Target, a KTSC domain-containing protein: MFFIPAARNTIKSSSVEQLEISPATNQALVTYKGGNQYLYSNIDEDAMFDVIFYNVKSFGKWVNDNCKTAGVACFPIAA

Starting binder, a nanobody (VHH): QVQLAETGGGLVQPGGARTLSCAASESITSFLLSGWYRQAPGKPRELVAEIRRNGRTRYGDSLKGRFTISRDNAANTVNLQMNNLAPEDTALYYCNAHVVEGRNLVEYWGQGTQVTVSS

Here is the predicted structure of the unmutated complex.
Amino acid sequence: MFFIPAARNTIKSSSVEQLEISPATNQALVTYKGGNQYLYSNIDEDAMFDVIFYNVKSFGKWVNDNCKTAGVACFPIAA
Amino acid sequence: QVQLAETGGGLVQPGGARTLSCAASESITSFLLSGWYRQAPGKPRELVAEIRRNGRTRYGDSLKGRFTISRDNAANTVNLQMNNLAPEDTALYYCNAHVVEGRNLVEYWGQGTQVTVSS
Repeated sequence: MFFIPAARNTIKSSSVEQLEISPATNQALVTYKGGNQYLYSNIDEDAMFDVIFYNVKSFGKWVNDNCKTAGVACFPIAA
Repeated sequence: QVQLAETGGGLVQPGGARTLSCAASESITSFLLSGWYRQAPGKPRELVAEIRRNGRTRYGDSLKGRFTISRDNAANTVNLQMNNLAPEDTALYYCNAHVVEGRNLVEYWGQGTQVTVSS
């Protein structure tokens, strides 16, 4: 399973330090400031495409809008 | 390595129609995003149409419904139907594709096919 970086960082920083996307599995791997990582599964495909190919204004907003919703499972990654 | 080959270019009369085809060396179902671009001499390359893996499409602003992108999985081609062609559509037309290879998103381009709309 491979993750690729989101298309590019936005100017406005948020609580998200790094955002990586797995298009094959519709998953997002989010690293928050402070180092905590979470794997989010069942991400909307168009939302995922938007962050891969098009600039989003904020990774934090994207994560809140698309990862913290009903139907998206969240798994903490052991530190 | 993905290889892309465009066909279908040539000389066409104003008001005419033409279908361009982009044949791929790998299954087009593996393409995350693929599309058609064009470049006229002295101008920057511009988006004509793109199609996502899920089938959603996006078109360049100046094309206003005259062009349609589609995929033919049986032929393994990404196709561009062009209608009501005008001299301003004269350009070298390129197809491209984006594929995940390992940890990288890799973009591949064809060599281009010339479409010339006679005045």

The site centers on a target helix with a hydrophobic face (F49, I52, F53) and an acidic patch (E45, D46, D50). Target loops add Y54, P23, A24 and the N-terminal M1, F2 and I4. In the starting binder, CDR1 rests on the hydrophobic face, CDR2 meets the acidic patch and target Y54, and CDR3 reaches from target F53 to the N-terminal loop. Numbering is sequential along each chain, with no antibody scheme.

All structures and effects on binding here come from modelling and a computed interface score, not from experiment. Each variant is built on and compared with the template, the best design so far. Substitutions are always in the binder.

## R52N

Binder R52, in CDR2, forms salt bridges with target D46 and D50 and lies against F49. Replacing it with asparagine is computed to be unfavorable. N52 still meets target F49 and hydrogen-bonds to D46, while binder R56 moves its salt bridge from target D46 to D50 and binder R58 loses its hydrogen bond to target Y54. The shorter side chain probably fills this space less well.

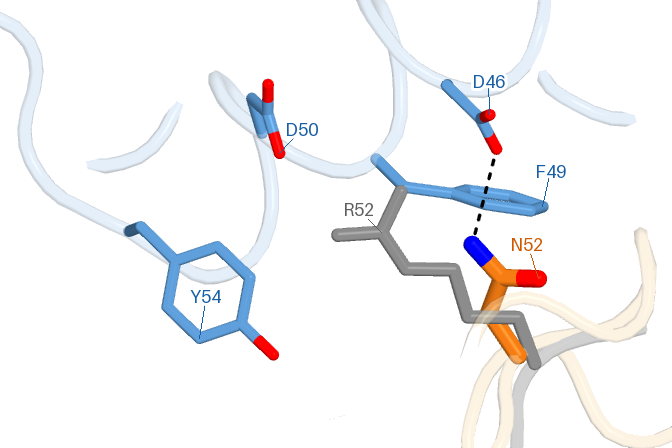
R52N beside target D46, F49, D50 and Y54, with the old side chain gray, the new one orange and target residues blue. In every panel, a dashed line is a polar contact in that particular model; the text goes by what most predictions agree on, which may be fewer bonds.

## R52F

Phenylalanine now replaces the same arginine, the partner of target D46, D50 and F49. This variant is superior by the score and becomes the template. F52 nestles against target F49, F53 and Y54, and binder R56 picks up a salt bridge to target D50. An aromatic ring seems to suit this cluster, with the neighboring arginine covering the acids.

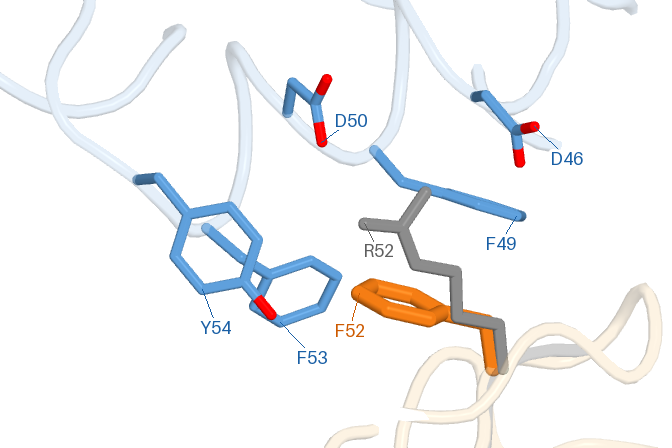
R52F with target D46, F49, D50, F53 and Y54.

## L105G

Binder L105, in CDR3, sits against target I4 and F53. Glycine here is computed to be strongly unfavorable. No reliable pose emerges, plausibly because the substitution removes a hydrophobic anchor and loosens the loop.

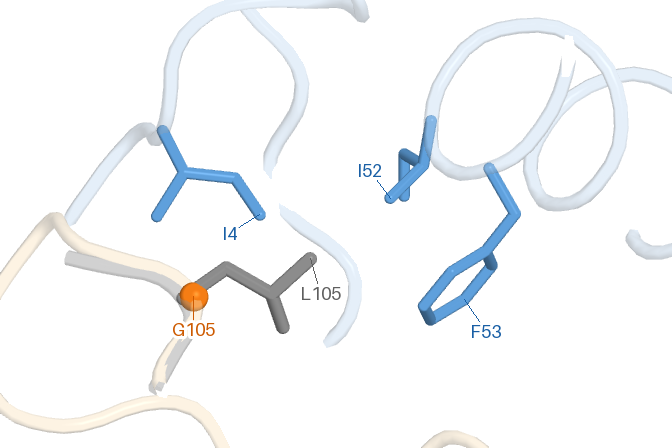
L105G laid onto the template's pose, with target I4, I52 and F53.

## R53K

In CDR2, binder R53 hydrogen-bonds to the backbone of target P23 and pairs with E45. Lysine leaves the score essentially unchanged, and the template stays. K53 loses both interactions and only grazes target F49, suggesting that they contribute little net benefit.

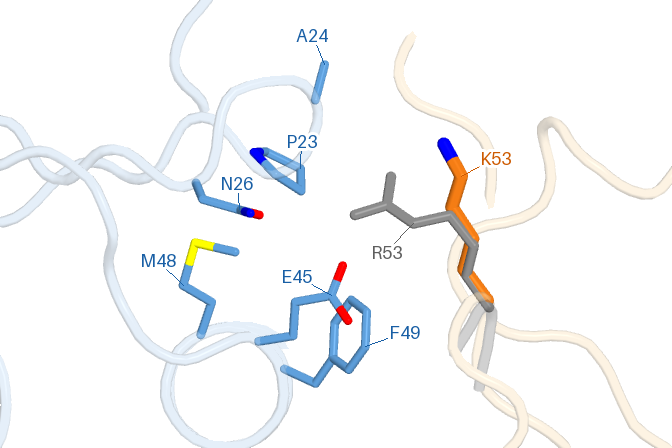
R53K near target P23, A24, E45 and F49.

## L33Q/N54E/R56Q

Binder L33, in CDR1, contacts target F53. In CDR2, N54 meets target D46 and F49, and R56 forms salt bridges with target D46 and D50. The triple substitution is inferior by the score. The binder adopts a different pose, with Q33 on target F2, E54 on target A7 and Y54, and Q56 brushing target P5. Trading positive for negative charge beside the acidic patch may drive the shift, though no substitution is isolated.

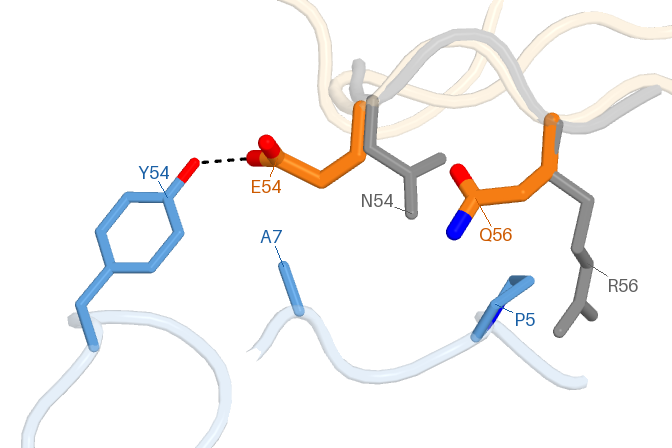
N54E/R56Q with target P5, A7 and Y54, the old binder laid onto the new pose.

## L33K/R53K/R103T

Binder L33 rests on target F53, R53 engages target P23 and E45, and R103, in CDR3, skims target F2 through P5. The combination is computed to be neutral and is not kept. K33 still lies on target F53, K53 only brushes target F49, and T103 settles against target F2. Binder L32 also gains target I52. The aliphatic stem of K33 can apparently stand in for leucine.

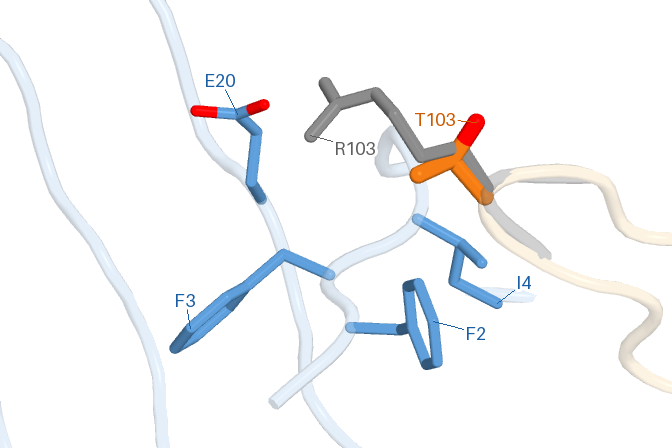
R103T with target F2, F3, I4 and E20.

## G102K/L105V

Within CDR3, G102 lightly touches target F2, and L105 contacts target I4 and F53. By the score, this pair is inferior to the template. K102 remains marginal and V105 keeps the same partners, so the contacts do not explain the loss. Valine's shorter reach or the loss of glycine's flexibility could contribute.

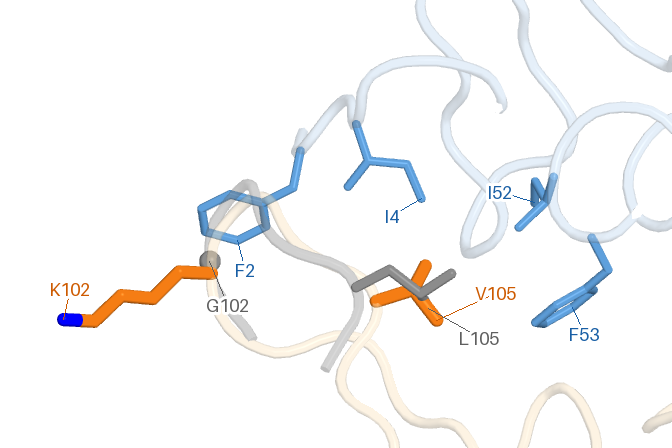
G102K/L105V with target F2, I4, I52 and F53.

## L33K/R103T

Binder L33, on target F53, and R103, at the edge of the target's N-terminal loop, change again, this time with binder R53 retained. The score is about level, so the template stands. As before, K33 meets target F53, T103 meets target F2, and binder L32 gains target I52. Arginine and lysine again appear interchangeable at binder position 53.

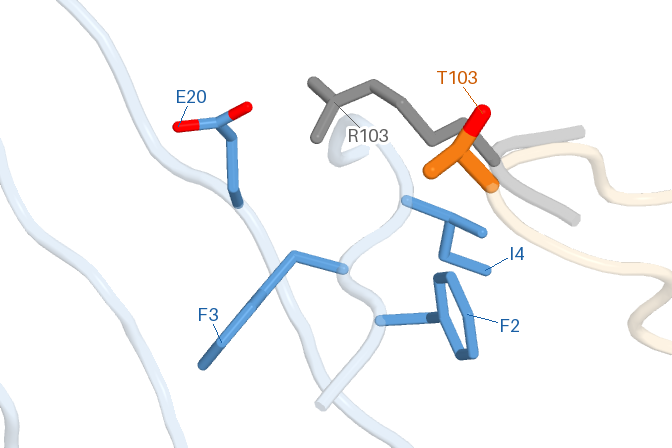
R103T beside target F2, F3, I4 and E20.

## F52S/N54V/L105A

Binder F52 contacts target F49, F53 and Y54, binder N54 hydrogen-bonds to target D46, and L105 lies on target I4 and F53. Changing all three is computed to be highly unfavorable. The binder cannot be placed with confidence. Shrinking two large hydrophobic side chains while removing a hydrogen-bond donor probably strips away too much of the interface.

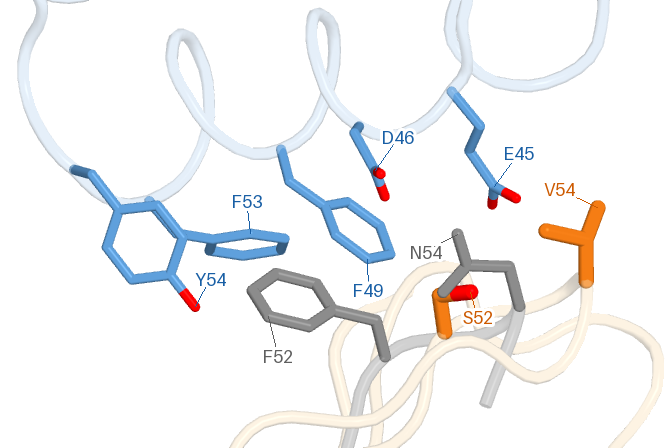
F52S/N54V with target E45, D46, F49, F53 and Y54.

## I28V/F52T/G102E

Binder I28, in CDR1, has no consistent target contact, whereas F52 occupies the aromatic cluster and G102 grazes target F2. The variant is inferior by the score. V28 and E102 remain peripheral, and T52 keeps target F49 but loses F53 and Y54. Neighbors gain some packing, while binder R58 loses its hydrogen bond to target Y54. The missing ring is a plausible cause, consistent with R52N, but is not tested alone here.

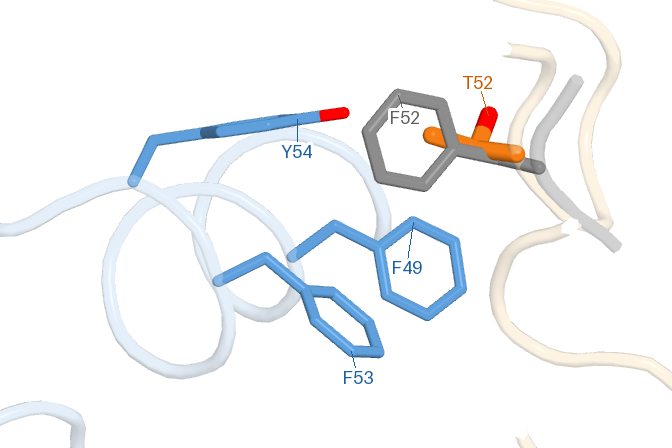
F52T with target F49, F53 and Y54.

## N54D/G102F/R103L

Binder N54 hydrogen-bonds to target D46 and touches F49, while binder G102 and R103 skim the target's N-terminal loop. These substitutions are computed to be very unfavorable. No dependable pose results. Aspartate would face target E45 and D46, so repulsion is a reasonable suspect, although the CDR3 changes may also matter.

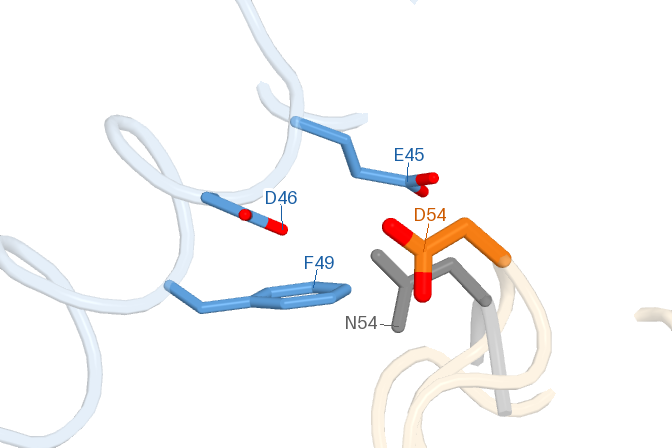
N54D with target E45, D46 and F49.

## R53E/R58I/G102P

Binder R53 pairs with target E45, R58 in CDR2 lies against and hydrogen-bonds to target Y54, and G102 brushes target F2. The result is far inferior by the score. Modelling finds no convincing pose. Since lysine is tolerated at binder position 53, charge reversal near target E45 is a likelier problem than the lost arginine contacts, but the other substitutions cannot be excluded.

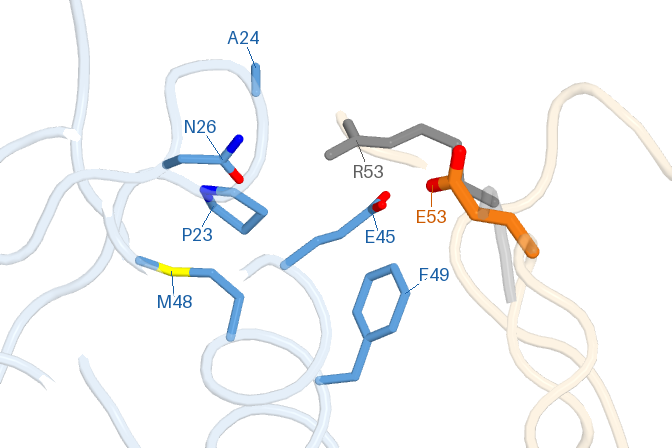
R53E near target P23, A24, E45 and F49.

## L33K/R58E/R103T

The earlier changes at binder L33 (on target F53) and R103 (near target F2) return, joined by one at R58, a partner of target Y54. This set is computed to be favorable, and all three substitutions enter the template. K33 lies on target F53 and T103 on target F2, while E58 hardly reaches target Y54. Because L33K/R103T alone is neutral, R58E makes the difference in this background. Its reduced contact does not explain why.

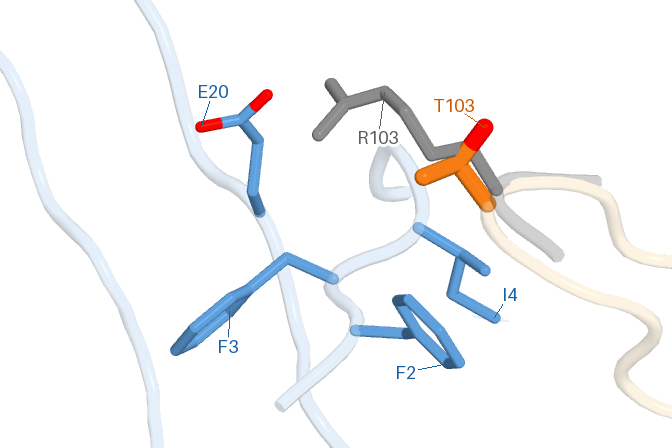
R103T alongside target F2, F3, I4 and E20.

## L32T/F52G/L105A

Binder L32, in CDR1, touches target P23, F49, I52 and F53. Binder F52 fills the aromatic cluster, and L105 contacts target I4 and F53. Replacing them is computed to be severely unfavorable. No trustworthy pose remains, probably because three hydrophobic side chains around target F53 shrink at once.

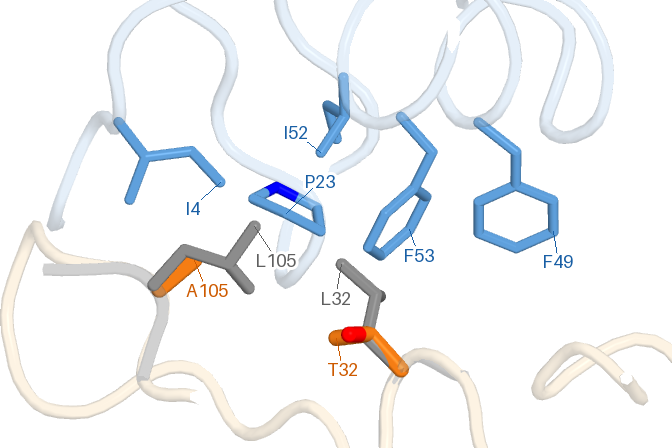
L32T/L105A laid onto the template's pose, with target I4, P23, F49, I52 and F53.

## R53K/G102P

Binder R53 engages target P23 and E45, and G102 just reaches target F2. The pair is superior by the score and is carried forward. K53 grazes target F49, and P102 grazes target M1 and F2. Binder V100 and L105 shift from target I4 to F2, V100 gains target A24, and binder L32 leaves target P23. Proline may hold CDR3 in a useful shape. The earlier neutrality of R53K fits that idea, though neither substitution is tested alone on this template.

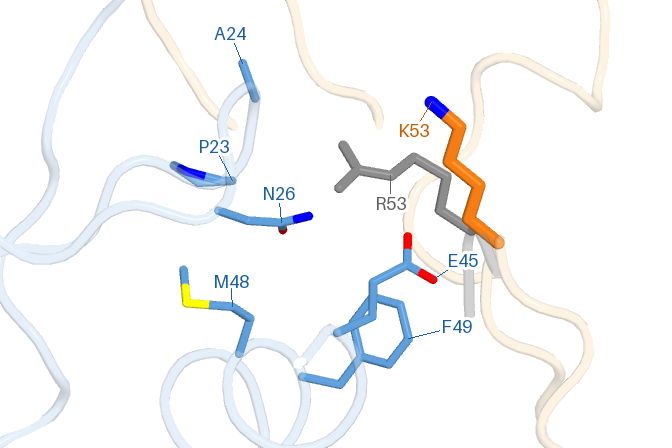
R53K with target P23, A24, E45 and F49.

## T103S/N104I

Binder T103 and N104, both in CDR3, make only glancing contact with target F2. Their replacement is computed to be unfavorable. S103 skims target F2 through P5, and I104 brushes target I4. Binder L32 and P102 gain packing, but V100 loses target A24 and L105 loses target F2. These peripheral positions may matter by positioning their hydrophobic neighbors.

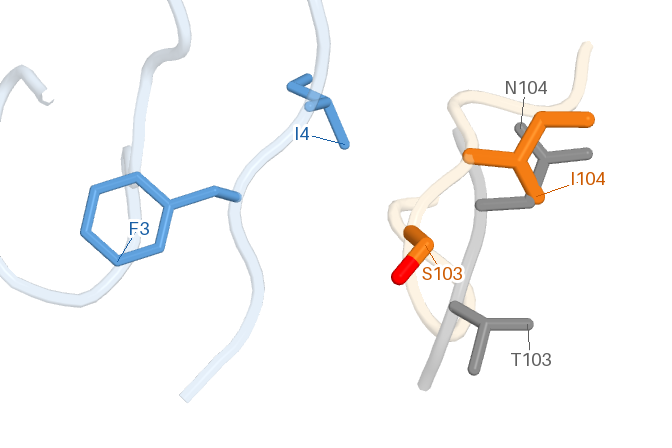
T103S/N104I with target F3 and I4, the old binder laid onto the new pose.

## The resulting design

The best design carries L33K/R52F/R53K/R58E/G102P/R103T. It is far superior to the start by the score, and its interface is predicted with confidence.

Final sequence: QVQLAETGGGLVQPGGARTLSCAASESITSFLKSGWYRQAPGKPRELVAEIFKNGRTEYGDSLKGRFTISRDNAANTVNLQMNNLAPEDTALYYCNAHVVEPTNLVEYWGQGTQVTVSS

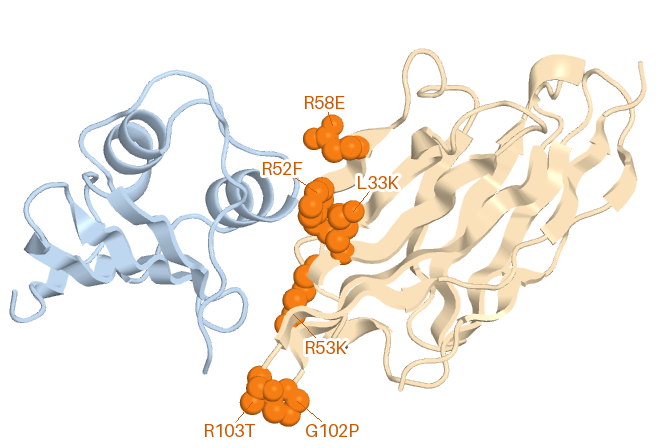
The whole final complex, with the target pale blue, the binder pale orange and side chains that differ from the start as orange spheres.

## What this target wants

The predictions favor hydrophobic cover over target F49, F53 and Y54. Phenylalanine is the best residue tried at binder position 52, supported by binder L32, H98 and a long side chain, leucine or lysine, at 33. Binder V100 and L105 cover the target's N-terminal loop, possibly helped by proline at 102.

Around this core, the favored designs keep binder N54 hydrogen-bonded to target D46, binder R56 paired with target D46 and D50, and binder E50 hydrogen-bonded to target Y54. Binder position 53 accepts arginine or lysine, and glutamate is preferred to arginine at 58 in the background tested.

The predictions argue against small side chains at binder positions 52 and 105. They also disfavor acidic residues at binder 53 or 54, beside the target's acidic patch, although that evidence comes only from combined substitutions.